Interviewer: An arginine sits almost at the end of our target, an HTH domain-containing protein, within reach of an antibody Fv.

The target sequence is: MTGTDPTTDSADGALAAATADDPATGLRAVRSLRVLADRLETLQVGRARELGWSWQDIADALGVSRQAVHQKHHRRD

The starting Fv is: VH: EVQLVESGGGLVKPGGSLKLSCAASGFTFSDYYMSWVRQTPEKRLEWVAMINQDGSDTYYPDSVKGRFTISRDNAKNTLYLQMSSLRSEDTAMYYCARDNELGGSDYWGQGTLVTVSS VL: DIQMTQSPASQSASLGESVTITCLASQTVSSFLAWYQQKPGKSPQLLIYAASTLADGVPSRFSGSGSGTKFSFKISSLQAEDFVSYYCQQVLFLPYTFGGGTKLEIK

This is the structural model for those sequences.
């Protein structure tokens, strides 16, 4: 038996809330996901820099300009 | 290193206003989300405000939304909480906290006490 | 809002024993759960983040596990300084919410 418990799967729960018919519920979930995405970006950019990735490599992975990534994250480097 | 020092607490009447400050040192302040968390006399912990790195986004629970305003001055390494329309249920120890990237608050100040009483 | 139900509210134990504290979330929070210790008269201190990752400097007798809605926090080989209060917090869905706390008391 290798299935996940569907009542505890957070990815499905967060996506379900973000797609709710009630826009108040949906938009609150969208705000939560934006905060999460920003924090995970910061974490992964830091990891990439420690592994020697260039700012251009990071920008390519995020689909944004090198300038935007560098301006947002270089102070932590 | 990392230090967070709150100030500005005190006794205030219902309906009053108060501004809390938090002086940060020992880290690059502008790199972090910051939060205010309060602890009631019953020892319940309540998250009450959060602000992103450059102050462009702020977040509140419904219980304080419209009455509390979080702000930051990155040039002064200072976090603020402007509280207005204070109620007795806002009586609490108010902590300044630095937020971790995976969630949770990894450094807290010692707190500043706010008492709302007639 | 996500309700965090933390149990037990209080627990007695002896030095050297192990205890487990539980938090139940009213909906899934994945692994975005933190555990804090709070000594009397002091601010909370982060022990565990991401459900199971020990914060820097935290002794290995502390551990966390779980994902989704059910989370456990365990202290092995209780020391005198461990008889204080503990809180969980979910940090996925705004507003972030804490459990009601557990006071650990020496027998």
């Amino acid at each position: 038996m290798t299935g996940t418990d569907p009542t505890t799967d957070s990815a499905d729960g967060a996506l379900a809330a973000a797609t709710a018919d009630d826009p108040a519920t949906g938009l609150r979930a969208v705000r939560s996901l934006r905060v999460l995405a920003d924090r995970l970006e910061t974490l992964q950019v830091g990891r990439a820099r420690e592994l020697g990735w260039s700012w251009q490599d990071i920008a390519d992975a995020l689909g944004v300009s090198r300038q935007a990534v560098h301006q947002k994250h270089h102070r932590r480097d | 290193e990392v230090q967070l020092v709150e100030s500005g607490g005190g006794l205030v009447k219902p309906g009053g206003s108060l501004k809390l400050s938090c002086a940060a040192s020992g880290f690059t302040f502008s790199d972090y989300y910051m939060s205010w968390v309060r602890q009631t006399p019953e020892k319940r912990l309540e998250w009450v405000a959060m602000i992103n790195q450059d102050g462009s986004d702020t977040y509140y629970p419904d219980s304080v939304k419209g009455r509390f305003t979080i702000s930051r001055d990155n040039a002064k390494n200072t976090l603020y909480l402007q509280m207005s329309s204070l109620r007795s249920e806002d009586t609490a120890m108010y902590y300044c906290a630095r937020d971790n990237e995976l969630g949770g608050s990894d450094y807290w100040g010692q707190g500043t006490l706010v008492t709302v009483s007639s | 809002d996500i309700q965090m139900t933390q149990s037990p509210a209080s627990q007695s134990a002896s030095l050297g024993e192990s205890v487990t504290i539980t938090c139940l979330a009213s909906q899934t929070v994945s692994s975005f759960l933190a555990w804090y210790q709070q000594k009397p008269g002091k601010s909370p201190q982060l022990l565990i983040y991401a459900a199971s990752t020990l914060a820097d400097g935290v002794p290995s007798r502390f551990s966390g596990s779980g994902s989704g809605t059910k989370f456990s926090f365990k202290i092995s080989s209780l020391q005198a300084e461990d008889f204080v209060s503990y809180y969980c917090q979910q940090v996925l869905f705004l507003p972030y919410t804490f459990g009601g706390g557990t006071k650990l008391e020496i027998k």

How should we read the comparisons?

Designer: Every structure and outcome is computed, and none has been checked by experiment. Numbering is sequential along each chain. HC and LC mark the antibody's heavy and light chains; unmarked residues, like that arginine, Arg76, are the target's.

Interviewer: LC Phe93, in CDR-L3, rests on Ala14 and Ala17. Is LC F93L positive, negative or null for predicted affinity?

Designer: Null, most likely. Leucine keeps Ala14 and trades Ala17 for Ala29, apparently an even exchange of hydrophobic contact. We keep the starting design.

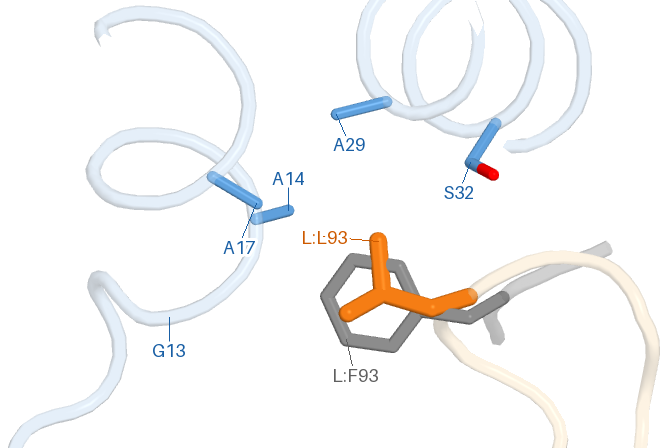
LC F93L near Ala14, Ala17 and Ala29, with the old side chain gray, the new one orange and target residues blue. Throughout, dashed lines are the polar contacts of just the one model drawn; only those that persist from model to model count as bonds in the text.

Interviewer: In CDR-H1, HC Tyr32 grazes Arg76, while HC Tyr33 lies against Val35 and hydrogen-bonds to Asp38. Will HC Y32F with Y33E engage the target more strongly?

Designer: No, less strongly, by prediction, and no reliable pose emerges. Glutamate beside Asp38 could be repulsive, though the two mutations aren't separated.

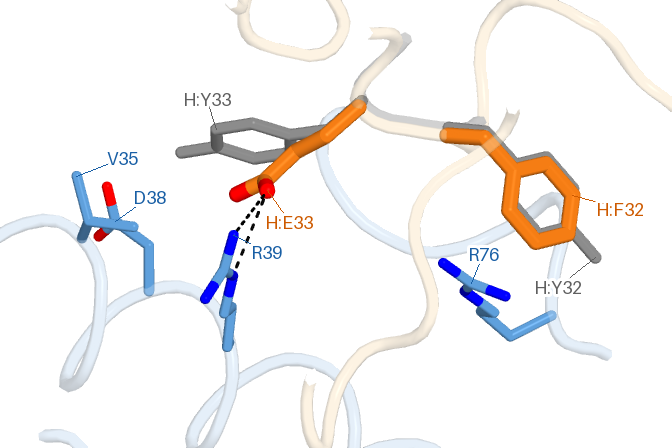
HC Y33E and Y32F with Val35, Asp38, Arg39 and Arg76.

Interviewer: Next come HC T28S and N100Q with LC S30N and L94F. The old HC residues brush Arg75 and Arg39, respectively. LC Ser30 touches Ser10, and LC Leu94 contacts Arg31 and makes a backbone hydrogen bond to Ser32. Tighter, looser or the same?

Designer: The same, as modelled, so none is kept. The pose shifts: LC Phe94 meets Arg31 and Val35, HC Asp57 gains a salt bridge to Arg31, and HC Tyr33 loses its bond to Asp38. Gains and losses seem to cancel.

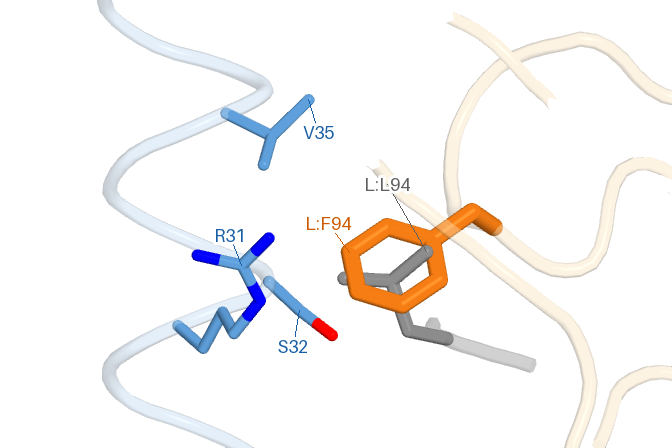
LC L94F with Arg31, Ser32 and Val35.

Interviewer: LC F93W and L94Y together enlarge the residues facing Ala14 and Ala17, and Arg31 and Ser32. Is predicted binding worse or better?

Designer: Better, and this becomes the working design. LC Trp93 keeps both alanines and adds Ala29, Ser32 and Leu33. LC Tyr94 retains the backbone bond, reaches Arg28 and hydrogen-bonds to Arg31. Broad rings plausibly cover more of this surface, but either could be responsible.

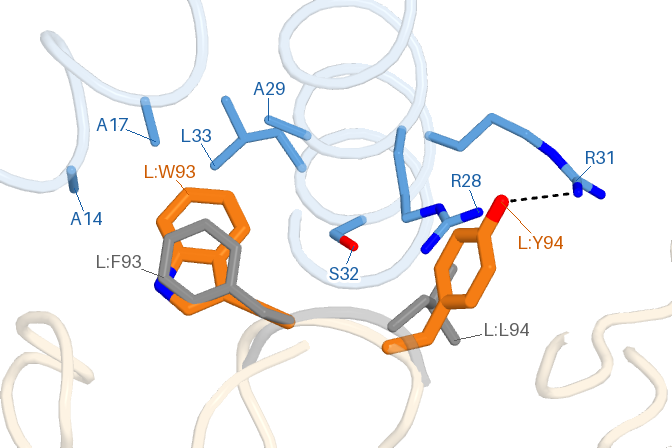
LC F93W and L94Y with Ala14, Ala17, Arg31, Ser32 and Leu33.

Interviewer: HC Ser30 bonds to Arg75, HC Asp31 to Arg76 and HC Tyr33 to Asp38, while HC Tyr59 covers Arg31 and Val35. Would HC S30L, D31Q, Y33M and Y59N bind less well than the working design?

Designer: Yes, far less well in the prediction, with no dependable pose. Removing two rings and several polar partners at once probably costs too much.

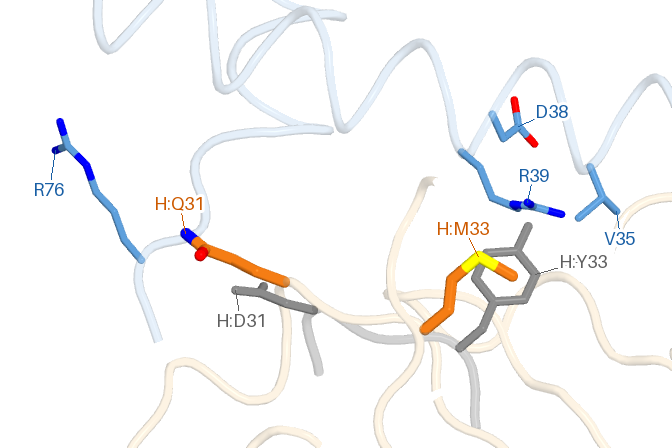
HC Y33M and D31Q with Val35, Asp38, Arg39 and Arg76.

Interviewer: HC Asn100 just reaches Arg39, and LC Tyr96 just reaches Val35. Is HC N100L with LC Y96F worth pursuing?

Designer: No, predicted binding is far worse, and the placement is uncertain. Such faint contacts don't explain it; the lost polar groups may support the loops.

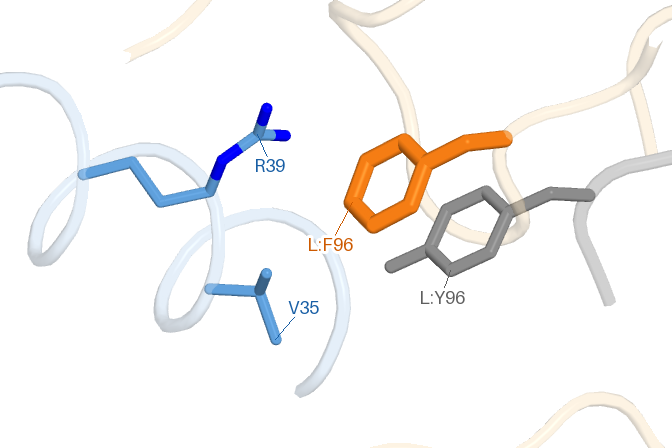
LC Y96F with Val35 and Arg39.

Interviewer: HC Asp31 meets Arg76 through packing, a salt bridge and a backbone hydrogen bond. Rate HC D31G for predicted affinity.

Designer: Positive, most likely, so we carry it forward. Glycine keeps only the backbone bond, and HC Glu101 gains contact with Arg39. Perhaps glycine lets the loop settle, while HC Glu101 still pairs with Arg76's charge.

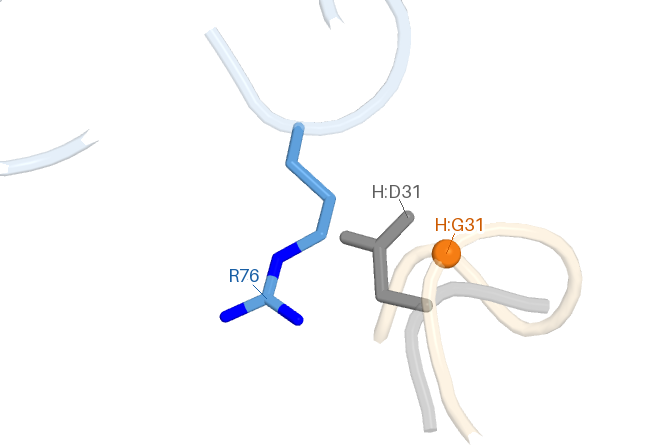
HC D31G beside Arg76.

Interviewer: LC Phe32, in CDR-L1, leans on Leu36. Will LC F32Y engage the target more strongly?

Designer: No, it is predicted to bind less strongly. Tyrosine has no lasting target contact here, and HC Met50 leaves Val35, although contacts form elsewhere. In this setting, the hydroxyl may unsettle a hydrophobic fit.

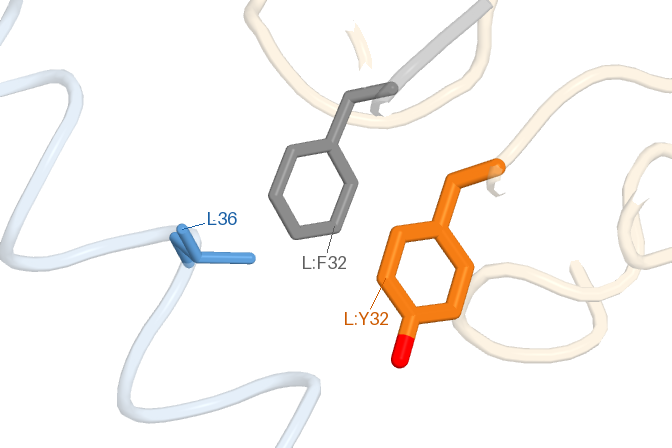
LC F32Y beside Leu36.

Interviewer: In CDR-H3, HC Glu101 salt-bridges Arg76 and touches Arg39, Thr42 and Leu43. HC Leu102 also touches Leu43. Your verdict on HC E101R with L102G?

Designer: Much looser, by prediction. The arginine keeps only Thr42, the glycine holds nothing, and CDR-H1 loses contacts with Arg75 and Arg76. Reversing the charge among arginines and removing a hydrophobic side chain could both hurt.

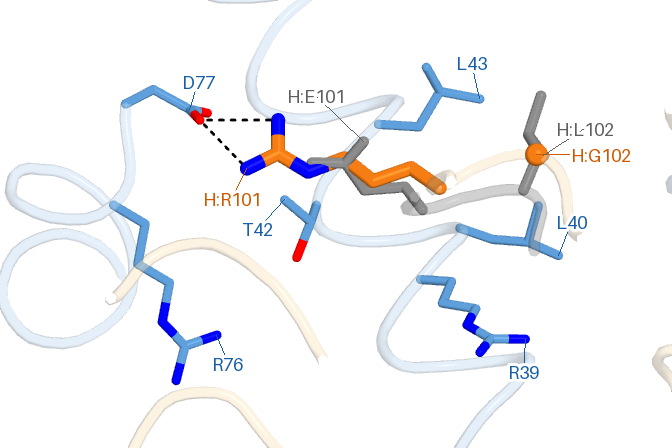
HC E101R and L102G with Arg39, Thr42, Leu43 and Arg76.

Interviewer: And HC E101L alone, replacing that same salt-bridging glutamate: worse or better?

Designer: Predicted binding is far worse. Leucine touches Arg39, Thr42, Leu43 and Arg76, and even adds a backbone bond to Arg39, but the salt bridge is gone and HC Tyr33 and Met50 leave Val35. Packing apparently cannot replace the negative charge.

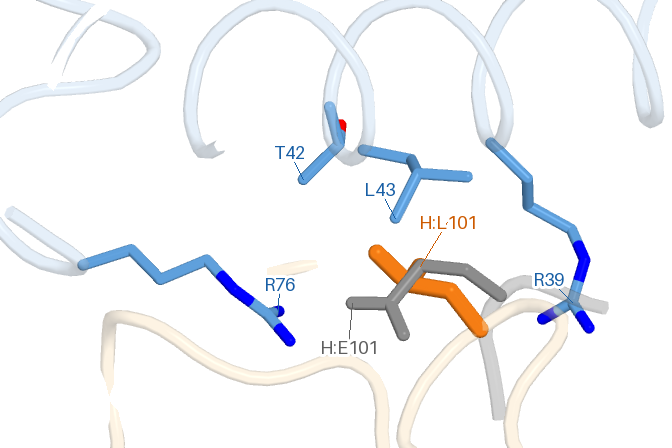
HC E101L with Arg39, Thr42, Leu43 and Arg76.

Interviewer: HC Tyr32 rests on Arg76, HC Tyr33 on Val35, Asp38 and Arg39, LC Ser30 on Ser10, and LC Trp93 on the alanine patch. Would HC Y32W and Y33R with LC S30L and W93Q bind less well?

Designer: Yes, far less well as computed, and no pose is trustworthy. Arginine near Arg39 and polar glutamine facing alanines are both suspects, though neither is isolated.

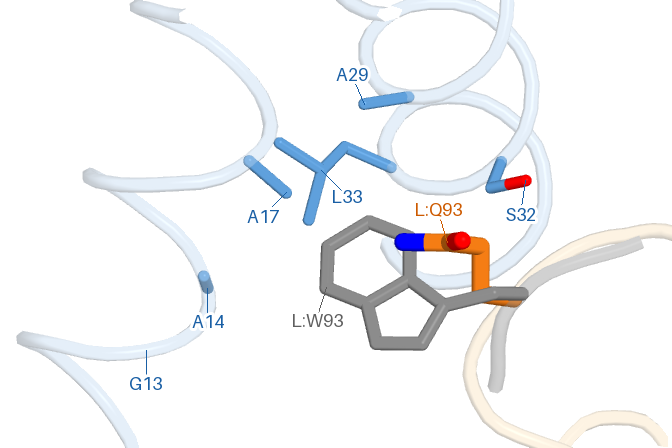
LC W93Q, laid onto the earlier design's pose, with Ala14, Ala17, Ala29 and Leu33.

Interviewer: LC Thr28 touches Gly13. LC Tyr94 contacts Arg28 and bonds to Arg31 and Ser32. Is LC T28D with Y94L worth pursuing?

Designer: Yes, it is predicted to bind better and becomes the working design. LC Asp28 touches Gly13 and Ala14 and hydrogen-bonds to Ala14's backbone. The restored leucine holds only Ser32, backbone bond included, and LC Ser30 releases Ser10. The new bond may outweigh those losses; tyrosine, at least, seems dispensable.

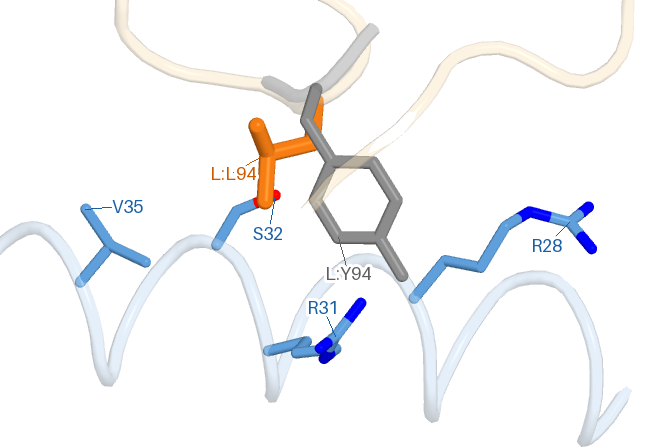
LC Y94L with Arg28, Arg31, Ser32 and Val35.

Interviewer: HC Gln53, in CDR-H2, skims Asp38 and Thr42, and LC Phe32 still covers Leu36. Rate HC Q53E with LC F32G.

Designer: Strongly negative for predicted affinity. The glutamate lands near the like-charged Asp38, and glycine gives up Leu36. Repulsion and lost packing may both contribute.

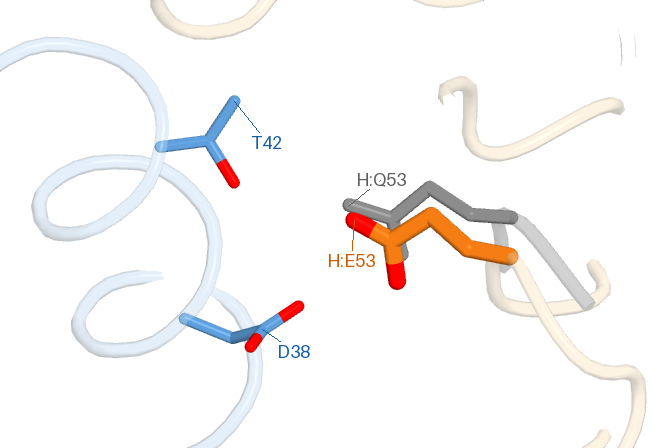
HC Q53E with Asp38 and Thr42.

Interviewer: HC Thr28 touches Arg75, HC Gln53 and Asn100 sit at the fringe, and LC Asp28 bonds to Ala14. Will HC T28I, Q53A and N100V with LC D28E engage more strongly?

Designer: No, about as strongly in the prediction, so the working design stands. Isoleucine keeps Arg75, alanine makes no contact, and valine still grazes Arg39. Glutamate only brushes Gly13, so the Ala14 bond is either modest in value or compensated.

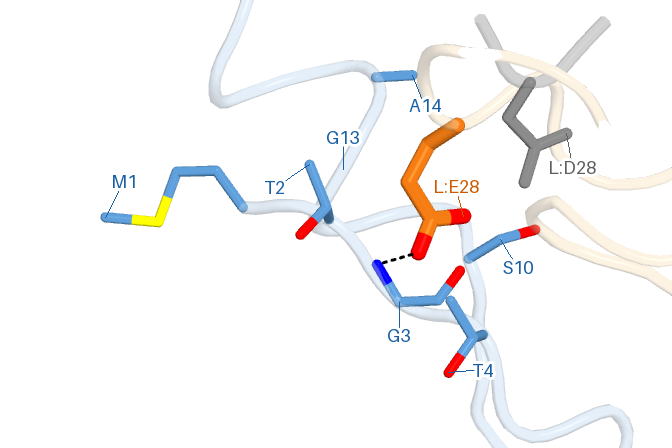
LC D28E with Ser10, Gly13 and Ala14.

Interviewer: HC Thr58 hydrogen-bonds to Arg31 through its backbone. Tighter, looser or the same with HC T58V?

Designer: The same, as modelled, and it isn't adopted. Valine makes the same backbone bond, which presumably needs no side-chain hydroxyl.

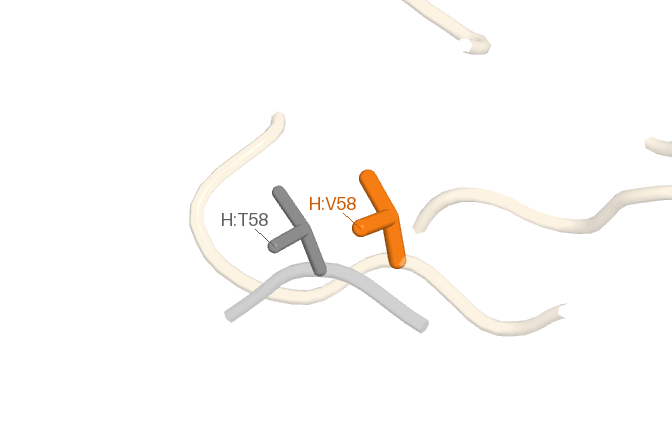
HC T58V, with no target residue close enough to be drawn.

Interviewer: Now take HC Q53P, E101D and G104A with LC F32Y. HC Gln53 skims Asp38 and Thr42, HC Glu101 touches Thr42 and Leu43 and pairs with Arg76, HC Gly104 has no steady contact, and LC Phe32 meets Leu36. Worse or better?

Designer: Better, by prediction, and all four carry forward. HC Asp101 keeps the salt bridge and Leu43, while the proline and alanine stay off the target. HC Asp99 now presses against Arg39, and LC Tyr96 hydrogen-bonds to it. LC Tyr32 holds Leu36 this time, so its effect seems to depend on context. The loops may seat better, but no single mutation earns the credit.

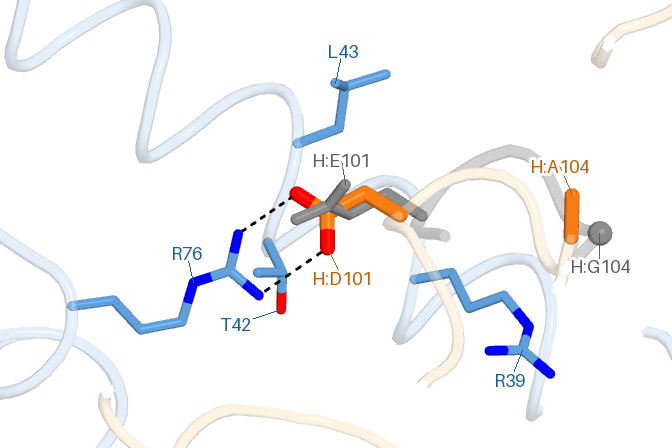
HC E101D and G104A with Arg39, Thr42, Leu43 and Arg76.

Interviewer: HC Ser30 hydrogen-bonds to Arg75, and LC Leu94 holds Ser32. Would HC S30V with LC L94R bind less well?

Designer: Yes, far less well, as predicted. Valine touches Arg75 without bonding. The arginine adds a bond to Ser32 but sits close to Arg31, and HC Asp99 loses its packing against Arg39. Repulsion and the lost Arg75 bond are plausible causes.

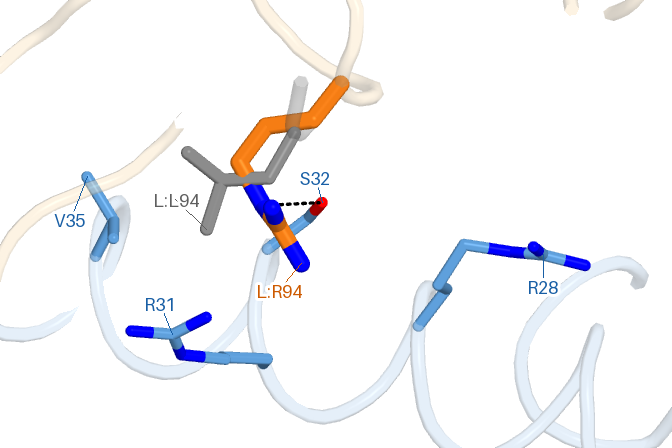
LC L94R with Arg28, Arg31, Ser32 and Val35.

Interviewer: HC Tyr32 lies against Arg76, and HC Asn100 grazes Arg39. Is HC Y32I with N100L worth pursuing?

Designer: No, predicted binding is worse. The new residues only brush those arginines, HC Asp99 loses its packing against Arg39, and LC Tyr96 loses its bond there. A flat ring may suit Arg76 better, or the leucine may disturb CDR-H3.

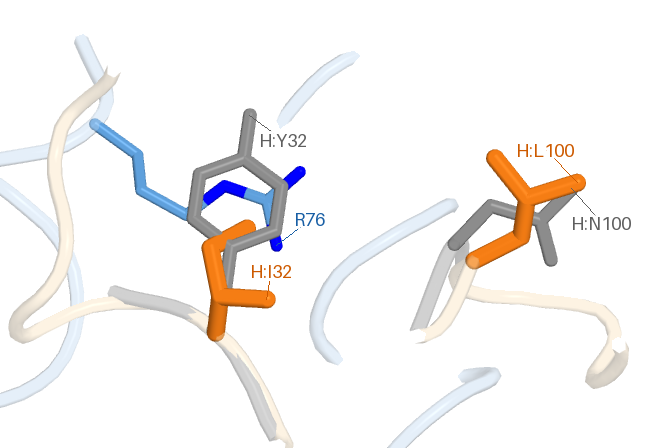
HC Y32I and N100L with Arg76.

Interviewer: Which design comes out best overall?

Designer: The one carrying HC D31G, Q53P, E101D and G104A with LC T28D, F32Y and F93W. It is predicted to bind far better than the start, with a confidently modelled interface.

Its sequence is: VH: EVQLVESGGGLVKPGGSLKLSCAASGFTFSGYYMSWVRQTPEKRLEWVAMINPDGSDTYYPDSVKGRFTISRDNAKNTLYLQMSSLRSEDTAMYYCARDNDLGASDYWGQGTLVTVSS VL: DIQMTQSPASQSASLGESVTITCLASQDVSSYLAWYQQKPGKSPQLLIYAASTLADGVPSRFSGSGSGTKFSFKISSLQAEDFVSYYCQQVLWLPYTFGGGTKLEIK

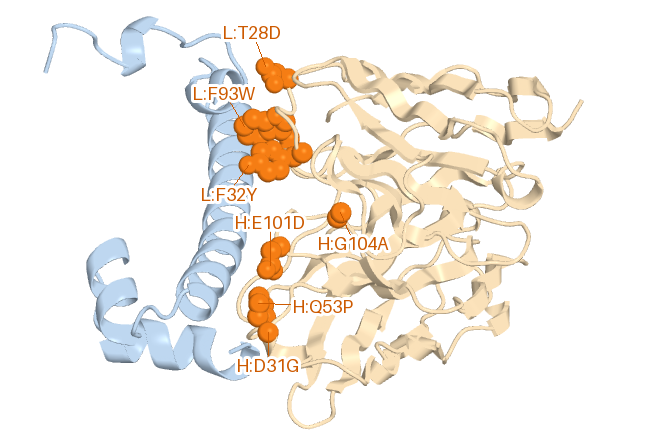
The final complex, with the target pale blue, the binder pale orange and side chains that differ from the start as orange spheres.

Interviewer: What does this target want from a binder?

Designer: The predictions favor acids facing its arginines: HC Asp99 at Arg39 and, best supported, an acid at HC position 101 for Arg76. In CDR-H1, they favor serine at 30 for Arg75, glycine at 31, and tyrosines at 32 for Arg76 and 33 for Val35 and Asp38, though only the glycine is examined alone.

They also favor hydrophobic cover: tryptophan at LC 93 over the alanines and Leu33, a ring at LC 32 on Leu36, and leucine at HC 102 on Leu43. The best design adds hydrogen bonds from LC Asp28 to Ala14, LC Leu94's backbone to Ser32, and LC Tyr96 to Arg39.

Designs fare poorly in the predictions when they put positive charge near Arg31 or Arg76, place acids beside Asp38, or strip the side chains covering Leu36 and Leu43.